Researcher: The target is the CRISPR-associated endoribonuclease Cas2 from Gammaproteobacteria: MAQPIIIYAVCFDISDDRIRRNVGKILLGYGDRVQESVFEIAVKTPYQLHQLIGQLRPLLEESDKLRFYRLCANCREQSHVIGEGRIADWPNAIIIC

The starting design is a 63-residue minibinder: SNRIEEVKRALERINPDVAIVFEILLDQLADPDDSEEQIIRKALRRLRRHYPEVREVVDRLLA

Folding the sequences together gives this model.
């Protein structure tokens, strides 16, 4: 039985080195860094996303910016990369057997 | 320290994710001039603001 995964591009603008490093550490638990300030992450449910956001919010200052852009399968297929790197190859679902 | 472990256990009983964030905040908010208790209180106040479910416990720990 397949479980859908929900993919986000996470983009941030954080000036403090310690805050930026800690945000990166948390995001690495959910996916990969694809650029200096960009991660591609996967969550199994909207609740898991809520939990992730809840862990990030206390670390940030008022001037810090962090955005989640949801990437559907079609959107990922139509995305392009210029330079060294690739669009992360996430399955549309994880099969639980 | 014993104080840090006490706080971690209290938070963990409510929400294990909050205990994880507490440890991260201890490191992130550390100032060379702060005592351990000052850093703990900074972290707890931050958690109180963002996690309503721990407010009562945090208020007891800050008392």
């Amino acid at each position: 039985m397949a479980q859908p995964i929900i993919i986000y591009a996470v983009c941030f603008d954080i000036s403090d080195d310690r805050i930026r490093r800690n945000v990166g550490k948390i995001l690495l638990g959910y996916g990969d860094r694809v650029q200096e300030s960009v991660f591609e992450i996967a969550v199994k449910t909207p609740y898991q996303l809520h939990q992730l956001i809840g862990q990030l919010r206390p670390l940030l200052e008022e001037s810090d910016k962090l955005r989640f852009y949801r990437l559907c399968a079609n959107c990922r297929e139509q995305s392009h990369v210029i330079g060294e790197g690739r669009i992360a190859d996430w399955p549309n679902a994880i099969i639980i057997c | 320290s014993n104080r840090i472990e006490e706080v971690k256990r209290a938070l963990e009983r409510i929400n294990p994710d909050v205990a994880i964030v507490f440890e991260i905040l201890l490191d992130q908010l550390a100032d060379p001039d702060d005592s351990e208790e000052q850093i703990i209180r900074k972290a707890l106040r931050r958690l109180r603001r963002h996690y309503p479910e721990v407010r009562e416990v945090v208020d007891r720990l800050l008392a």

Where do they meet?

Modeller: At a helical patch of the target, with Arg18, Ile19, Asn22 and Ile26 on one side and Gln51, Gly54, Gln55, Arg57, Pro58 and Leu59 on the other. The binder's second helix supplies most contacts, helped by its third helix and adjoining loops. All structures and changes in binding here are computed, and none is confirmed by measurement.

Researcher: What happens with alanine in place of the binder's Ile24, which rests against the target's Asn22, Ile26 and Leu59?

Modeller: Predicted affinity rises, making this the current lead. Ala24 gives up Ile26, but its backbone hydrogen-bonds to Asn22, and the binder's Asp17, Asp27 and Gln28 gain contacts too. The smaller side chain probably lets the helix settle closer.

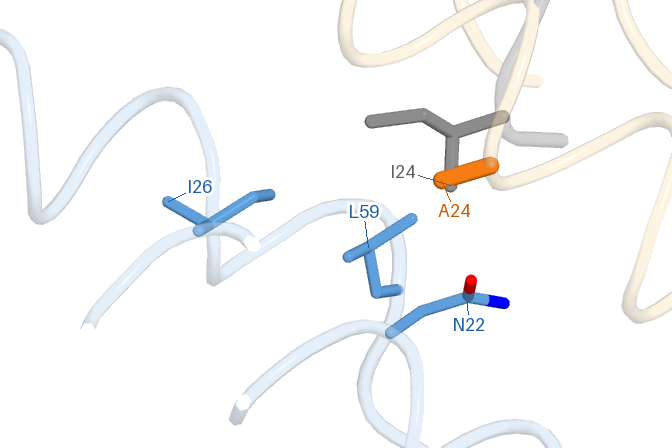
Alanine in place of Ile24 near Asn22, Ile26 and Leu59, with the old side chain gray, the new one orange and target residues blue. Here and below, any dashes link polar atoms that lie close in one sampled model; the text follows the consensus of the predictions, so the two can differ.

Researcher: And methionine in place of Ile20, with leucine in place of His50? Ile20 grazes the target's Ile26 and Gln55, while His50 lies against its Arg57 and Pro58.

Modeller: Predicted affinity falls sharply, and no reliable binding arrangement emerges. Leucine may fit poorly where a flat ring sat, but either change could be responsible.

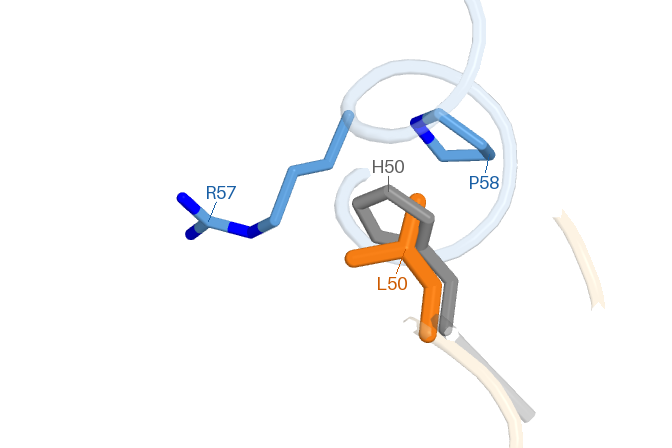
Leucine in place of His50, beside the target's Arg57 and Pro58.

Researcher: Val21 touches the target's Gln55 and Pro58, while Ile39 has no lasting target contact. What about threonine in place of Val21 and valine in place of Ile39?

Modeller: Predicted affinity falls. Thr21 keeps only Pro58, and Val39 stays off the target. A hydroxyl may suit this spot less than a methyl, though the shorter residue 39 could also loosen the binder's fold.

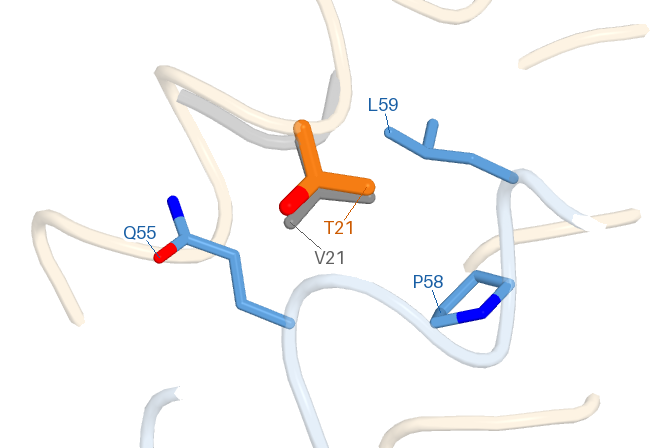
Threonine in place of Val21, near the target's Gln55, Pro58 and Leu59.

Researcher: Suppose we put valine in place of Ala24 and tyrosine in place of Leu25. Both old residues touch the target's Leu59, and Ala24 also bonds to Asn22.

Modeller: There is a steep fall in predicted affinity, with no trustworthy placement of the binder. Two larger neighbours plausibly crowd the helix away from the target.

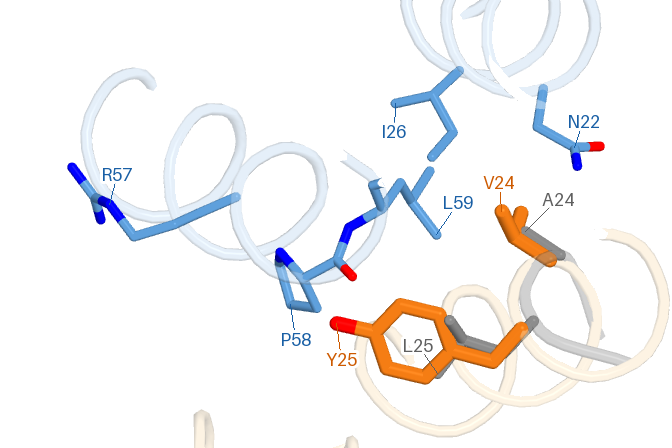
Valine in place of Ala24 and tyrosine in place of Leu25, overlaid on the earlier pose near the target's Asn22, Ile26 and Leu59.

Researcher: How about glutamate in place of Asp27 and glutamine in place of Arg46? Asp27 bonds to the target's Arg18, Arg21 and Asn22. Arg46 leans on Pro58 and bonds to its backbone.

Modeller: Predicted affinity falls a long way. Gln46 preserves the Pro58 contacts. Glu27 forms salt bridges with Arg21 and Lys25 but abandons Arg18 and Asn22, and the binder's Asp17 loses its backbone bond to Gln55. Aspartate's shorter reach may matter, though the lost positive charge at 46 could contribute.

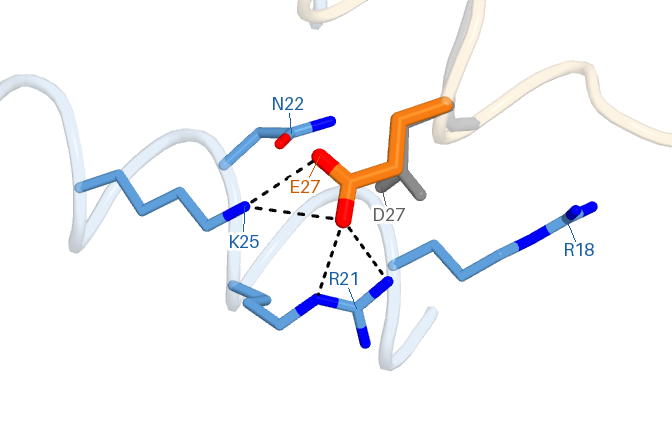
Glutamate in place of Asp27, with the target's Arg18, Arg21, Asn22 and Lys25.

Researcher: Arg46 and His50 both contact the target's Pro58, and His50 also meets Arg57. What of tryptophan in place of Arg46 and valine in place of His50?

Modeller: Predicted affinity again falls heavily, leaving no dependable complex. A bulky ring and a short branched side chain may fit badly around Pro58, but their effects cannot be separated.

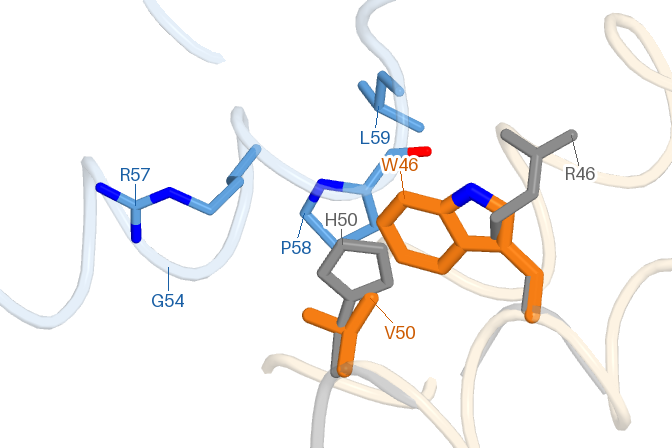
Tryptophan in place of Arg46 and valine in place of His50, overlaid on the earlier pose near the target's Arg57 and Pro58.

Researcher: Consider methionine in place of Leu25 and phenylalanine in place of Tyr51. Leu25 touches the target's Leu59, and Tyr51 bonds to the backbone of Gly54.

Modeller: The fall in predicted affinity is large. Met25 shifts to Pro58, and Phe51 touches Gly54 and Pro58 but has no hydroxyl to bond with. The binder's Asp17, Arg46 and His50 also lose contacts, suggesting that this whole side slips.

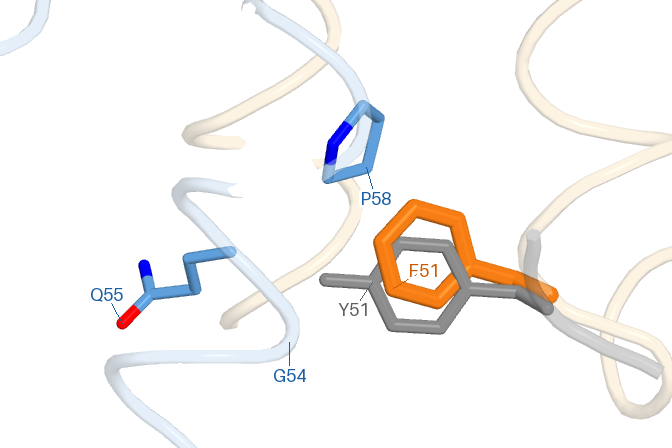
Phenylalanine in place of Tyr51, near the target's Gly54, Gln55 and Pro58.

Researcher: What about asparagine in place of both Asp17 and Gln28? Asp17 touches the target's Gln55 and bonds to it through its own backbone. Gln28 lies against Arg18, Ile19 and Leu59, with hydrogen bonds to Arg18, Asn22 and Leu59.

Modeller: Predicted affinity falls steeply, and the binder's position becomes uncertain. Asn28 may be too short for glutamine's bonds and too polar for the surrounding hydrocarbon.

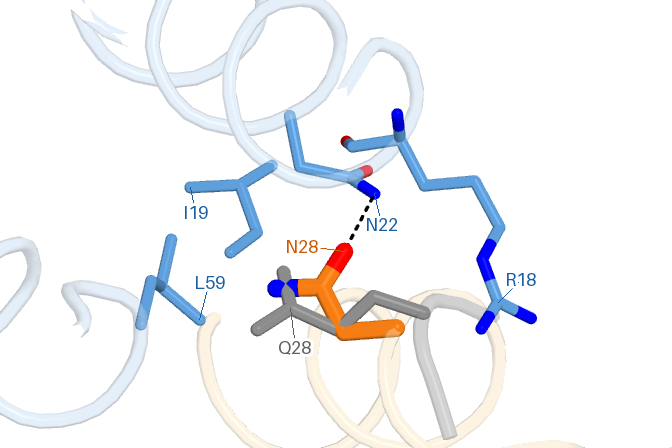
Asparagine in place of Gln28, with the target's Arg18, Ile19, Asn22 and Leu59.

Researcher: And from those same contacts, asparagine in place of Asp17 with isoleucine in place of Gln28?

Modeller: Predicted affinity rises, and this becomes the current lead. Asn17 keeps the Gln55 contacts. Ile28 retains the backbone bond to Arg18 and nestles among Arg18, Ile19, Asn22 and Leu59. Nonpolar packing seems to offset losing glutamine's side-chain bonds and Ala24's bond to Asn22. Both designs contain Asn17, so position 28 accounts for the gap between them, while Asn17's own effect is unknown.

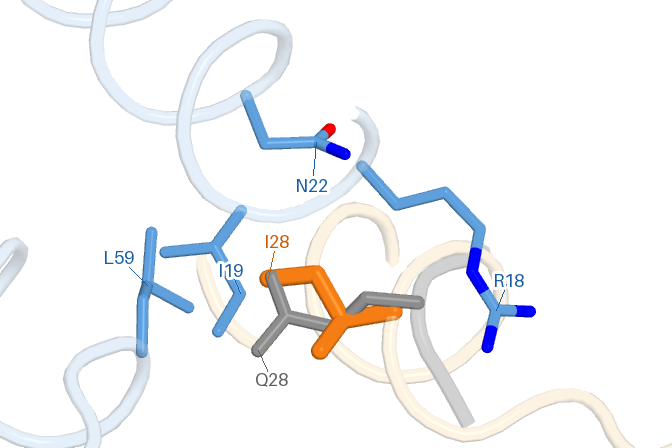
Isoleucine in place of Gln28, with the target's Arg18, Ile19, Asn22 and Leu59.

Researcher: Ala24 now touches the target's Asn22 and Leu59, and Arg46 bonds to Pro58's backbone. What follows from isoleucine in place of Ala24 and aspartate in place of Arg46?

Modeller: A large fall in predicted affinity, without a credible bound structure. Isoleucine restores the earlier bulk, and aspartate cannot donate arginine's hydrogen bond. Both may contribute.

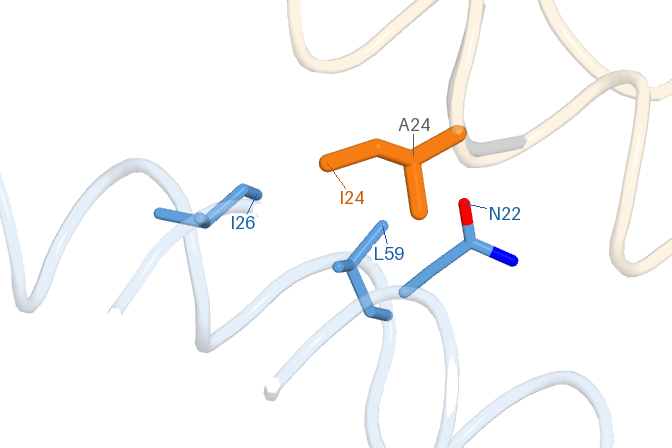
Isoleucine in place of Ala24, overlaid on the earlier pose near the target's Asn22, Ile26 and Leu59.

Researcher: What about phenylalanine in place of both Leu25, which touches the target's Leu59, and Tyr51, which bonds to Gly54?

Modeller: Predicted affinity falls. Phe25 reaches Pro58 and Leu59, while Phe51 only touches Pro58. The binder's Arg46 loses its Pro58 bond, and Asn17 bonds to Gln55 by side chain instead of backbone. The missing hydroxyl is a suspect in both Phe51 designs, though each also alters Leu25.

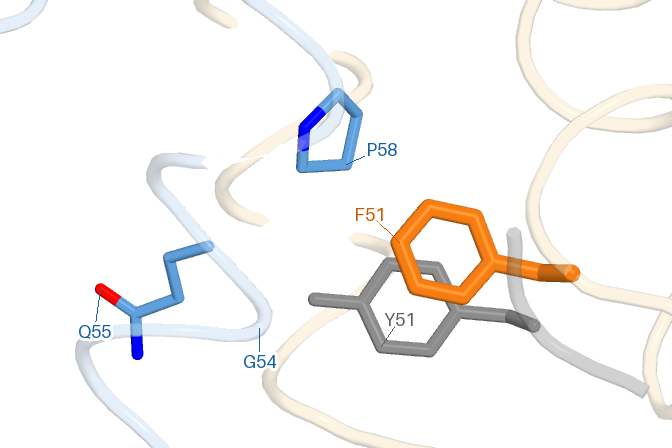
Phenylalanine in place of Tyr51, beside the target's Gly54, Gln55 and Pro58.

Researcher: And aspartate in place of Glu56, a fourth-helix residue with no persistent target contact?

Modeller: Predicted affinity holds about steady, so the current lead stays. Asp56 keeps the charge and also sits away from the target, which probably explains it.

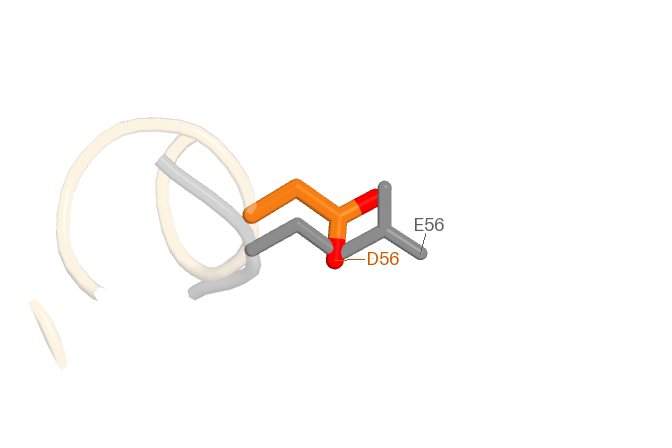
Aspartate in place of Glu56, with no target residue close enough to show.

Researcher: Arg9 is off the interface, and Ile20 now rests on the target's Ile26. How do asparagine in place of Arg9 and glutamine in place of Ile20 fare?

Modeller: Predicted affinity rises, and both changes enter the current lead. Gln20 trades Ile26 for a hydrogen bond to Gln55, while Asn9 makes no stable contact. The pairing of two amides is the likelier cause, although it is not isolated.

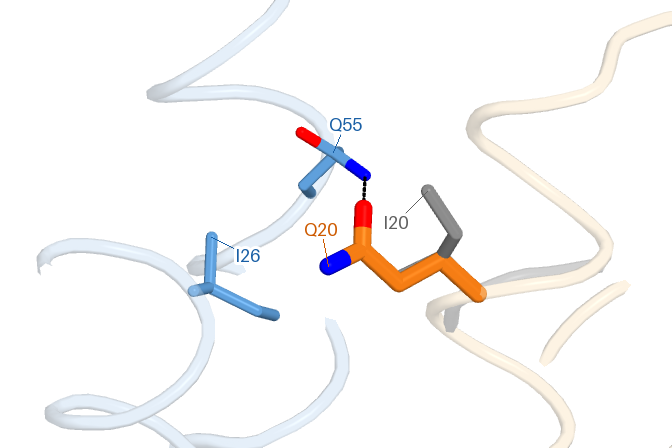
Glutamine in place of Ile20, near the target's Ile26 and Gln55.

Researcher: Take isoleucine in place of Gln20 and glutamine in place of Ile28. Gln20 bonds to the target's Gln55, and Ile28 sits among Arg18, Ile19, Asn22 and Leu59.

Modeller: Here predicted affinity falls. Gln28 and Ala24 recover their hydrogen bonds, but Ile20 only brushes Ile26 and Gln55, and the binder's Asp27 no longer presses against Asn22. The recovered bonds apparently do not repay what the pair gives up.

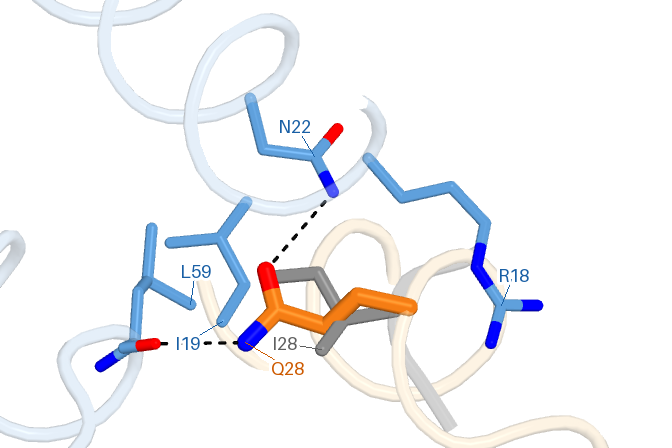
Glutamine in place of Ile28, with the target's Arg18, Ile19, Asn22 and Leu59.

Researcher: What about aspartate in place of Ala30, a loop residue whose backbone bonds to the target's Arg18?

Modeller: Predicted affinity is essentially unchanged, and the current lead keeps alanine. Asp30 makes the same bond and adds no salt bridge, so the side chain seems to matter little.

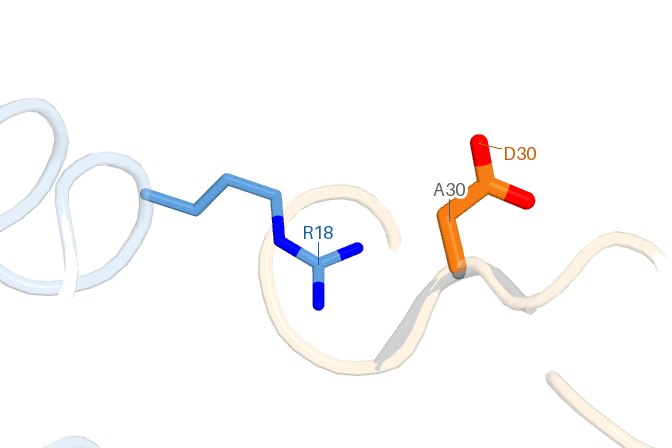
Aspartate in place of Ala30, beside the target's Arg18.

Researcher: And serine in place of Gln20 with glycine in place of Asp27? Gln20 bonds to the target's Gln55, and Asp27 to Arg18, Arg21 and Asn22.

Modeller: Predicted affinity falls markedly. Ser20 scarcely reaches Gln55, Gly27 only skims Arg18 and Asn22, and the binder's Asn17 and Ile28 each lose a contact. Shortening both residues likely removes polar anchors, and glycine may also weaken the helix.

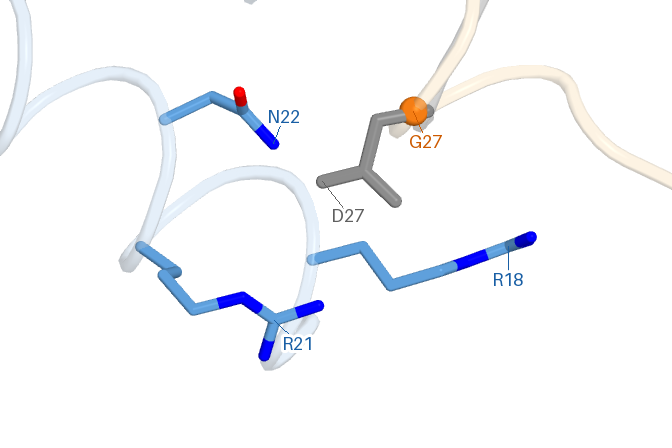
Glycine in place of Asp27, with the target's Arg18, Arg21 and Asn22.

Researcher: Which design comes out best overall?

Modeller: The one carrying Asn9, Asn17, Gln20, Ala24 and Ile28: SNRIEEVKNALERINPNVAQVFEALLDILADPDDSEEQIIRKALRRLRRHYPEVREVVDRLLA

Its predicted affinity is far above the starting design's, and its interface is modelled with confidence.

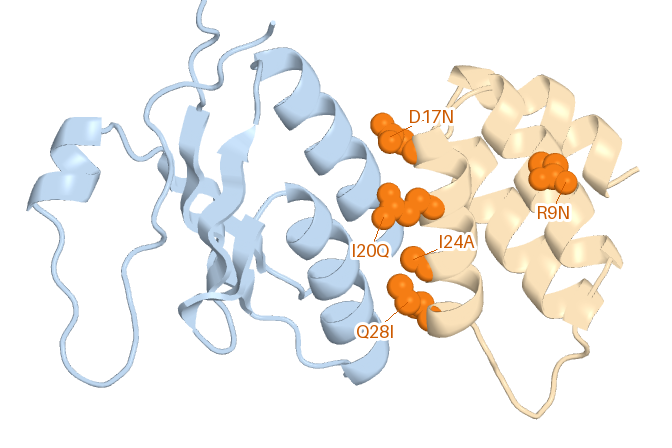
The final complex, with the target pale blue, the binder pale orange and side chains that differ from the start as orange spheres.

Researcher: So what does this target want from a binder?

Modeller: The predictions favor a close-fitting helix with a nonpolar centre: small Ala24, with Leu25 and Ile28 against the target's Leu59, and Val21 against Pro58. Polar residues flank it. Asn17 and Gln20 meet the target's Gln55, Asp27 engages Arg21 and Asn22, and the backbone at 27, 28 and 30 bonds to Arg18. Around the target's Pro58, they favor keeping His50's ring and the hydrogen-bond donors Arg46 and Tyr51. Positions 30 and 56 tolerate aspartate.

They argue against bulk at 24 and asparagine at 28. Replacing Leu25, Asp27, Arg46, His50 or Tyr51 also looks risky, though that evidence comes entirely from paired changes.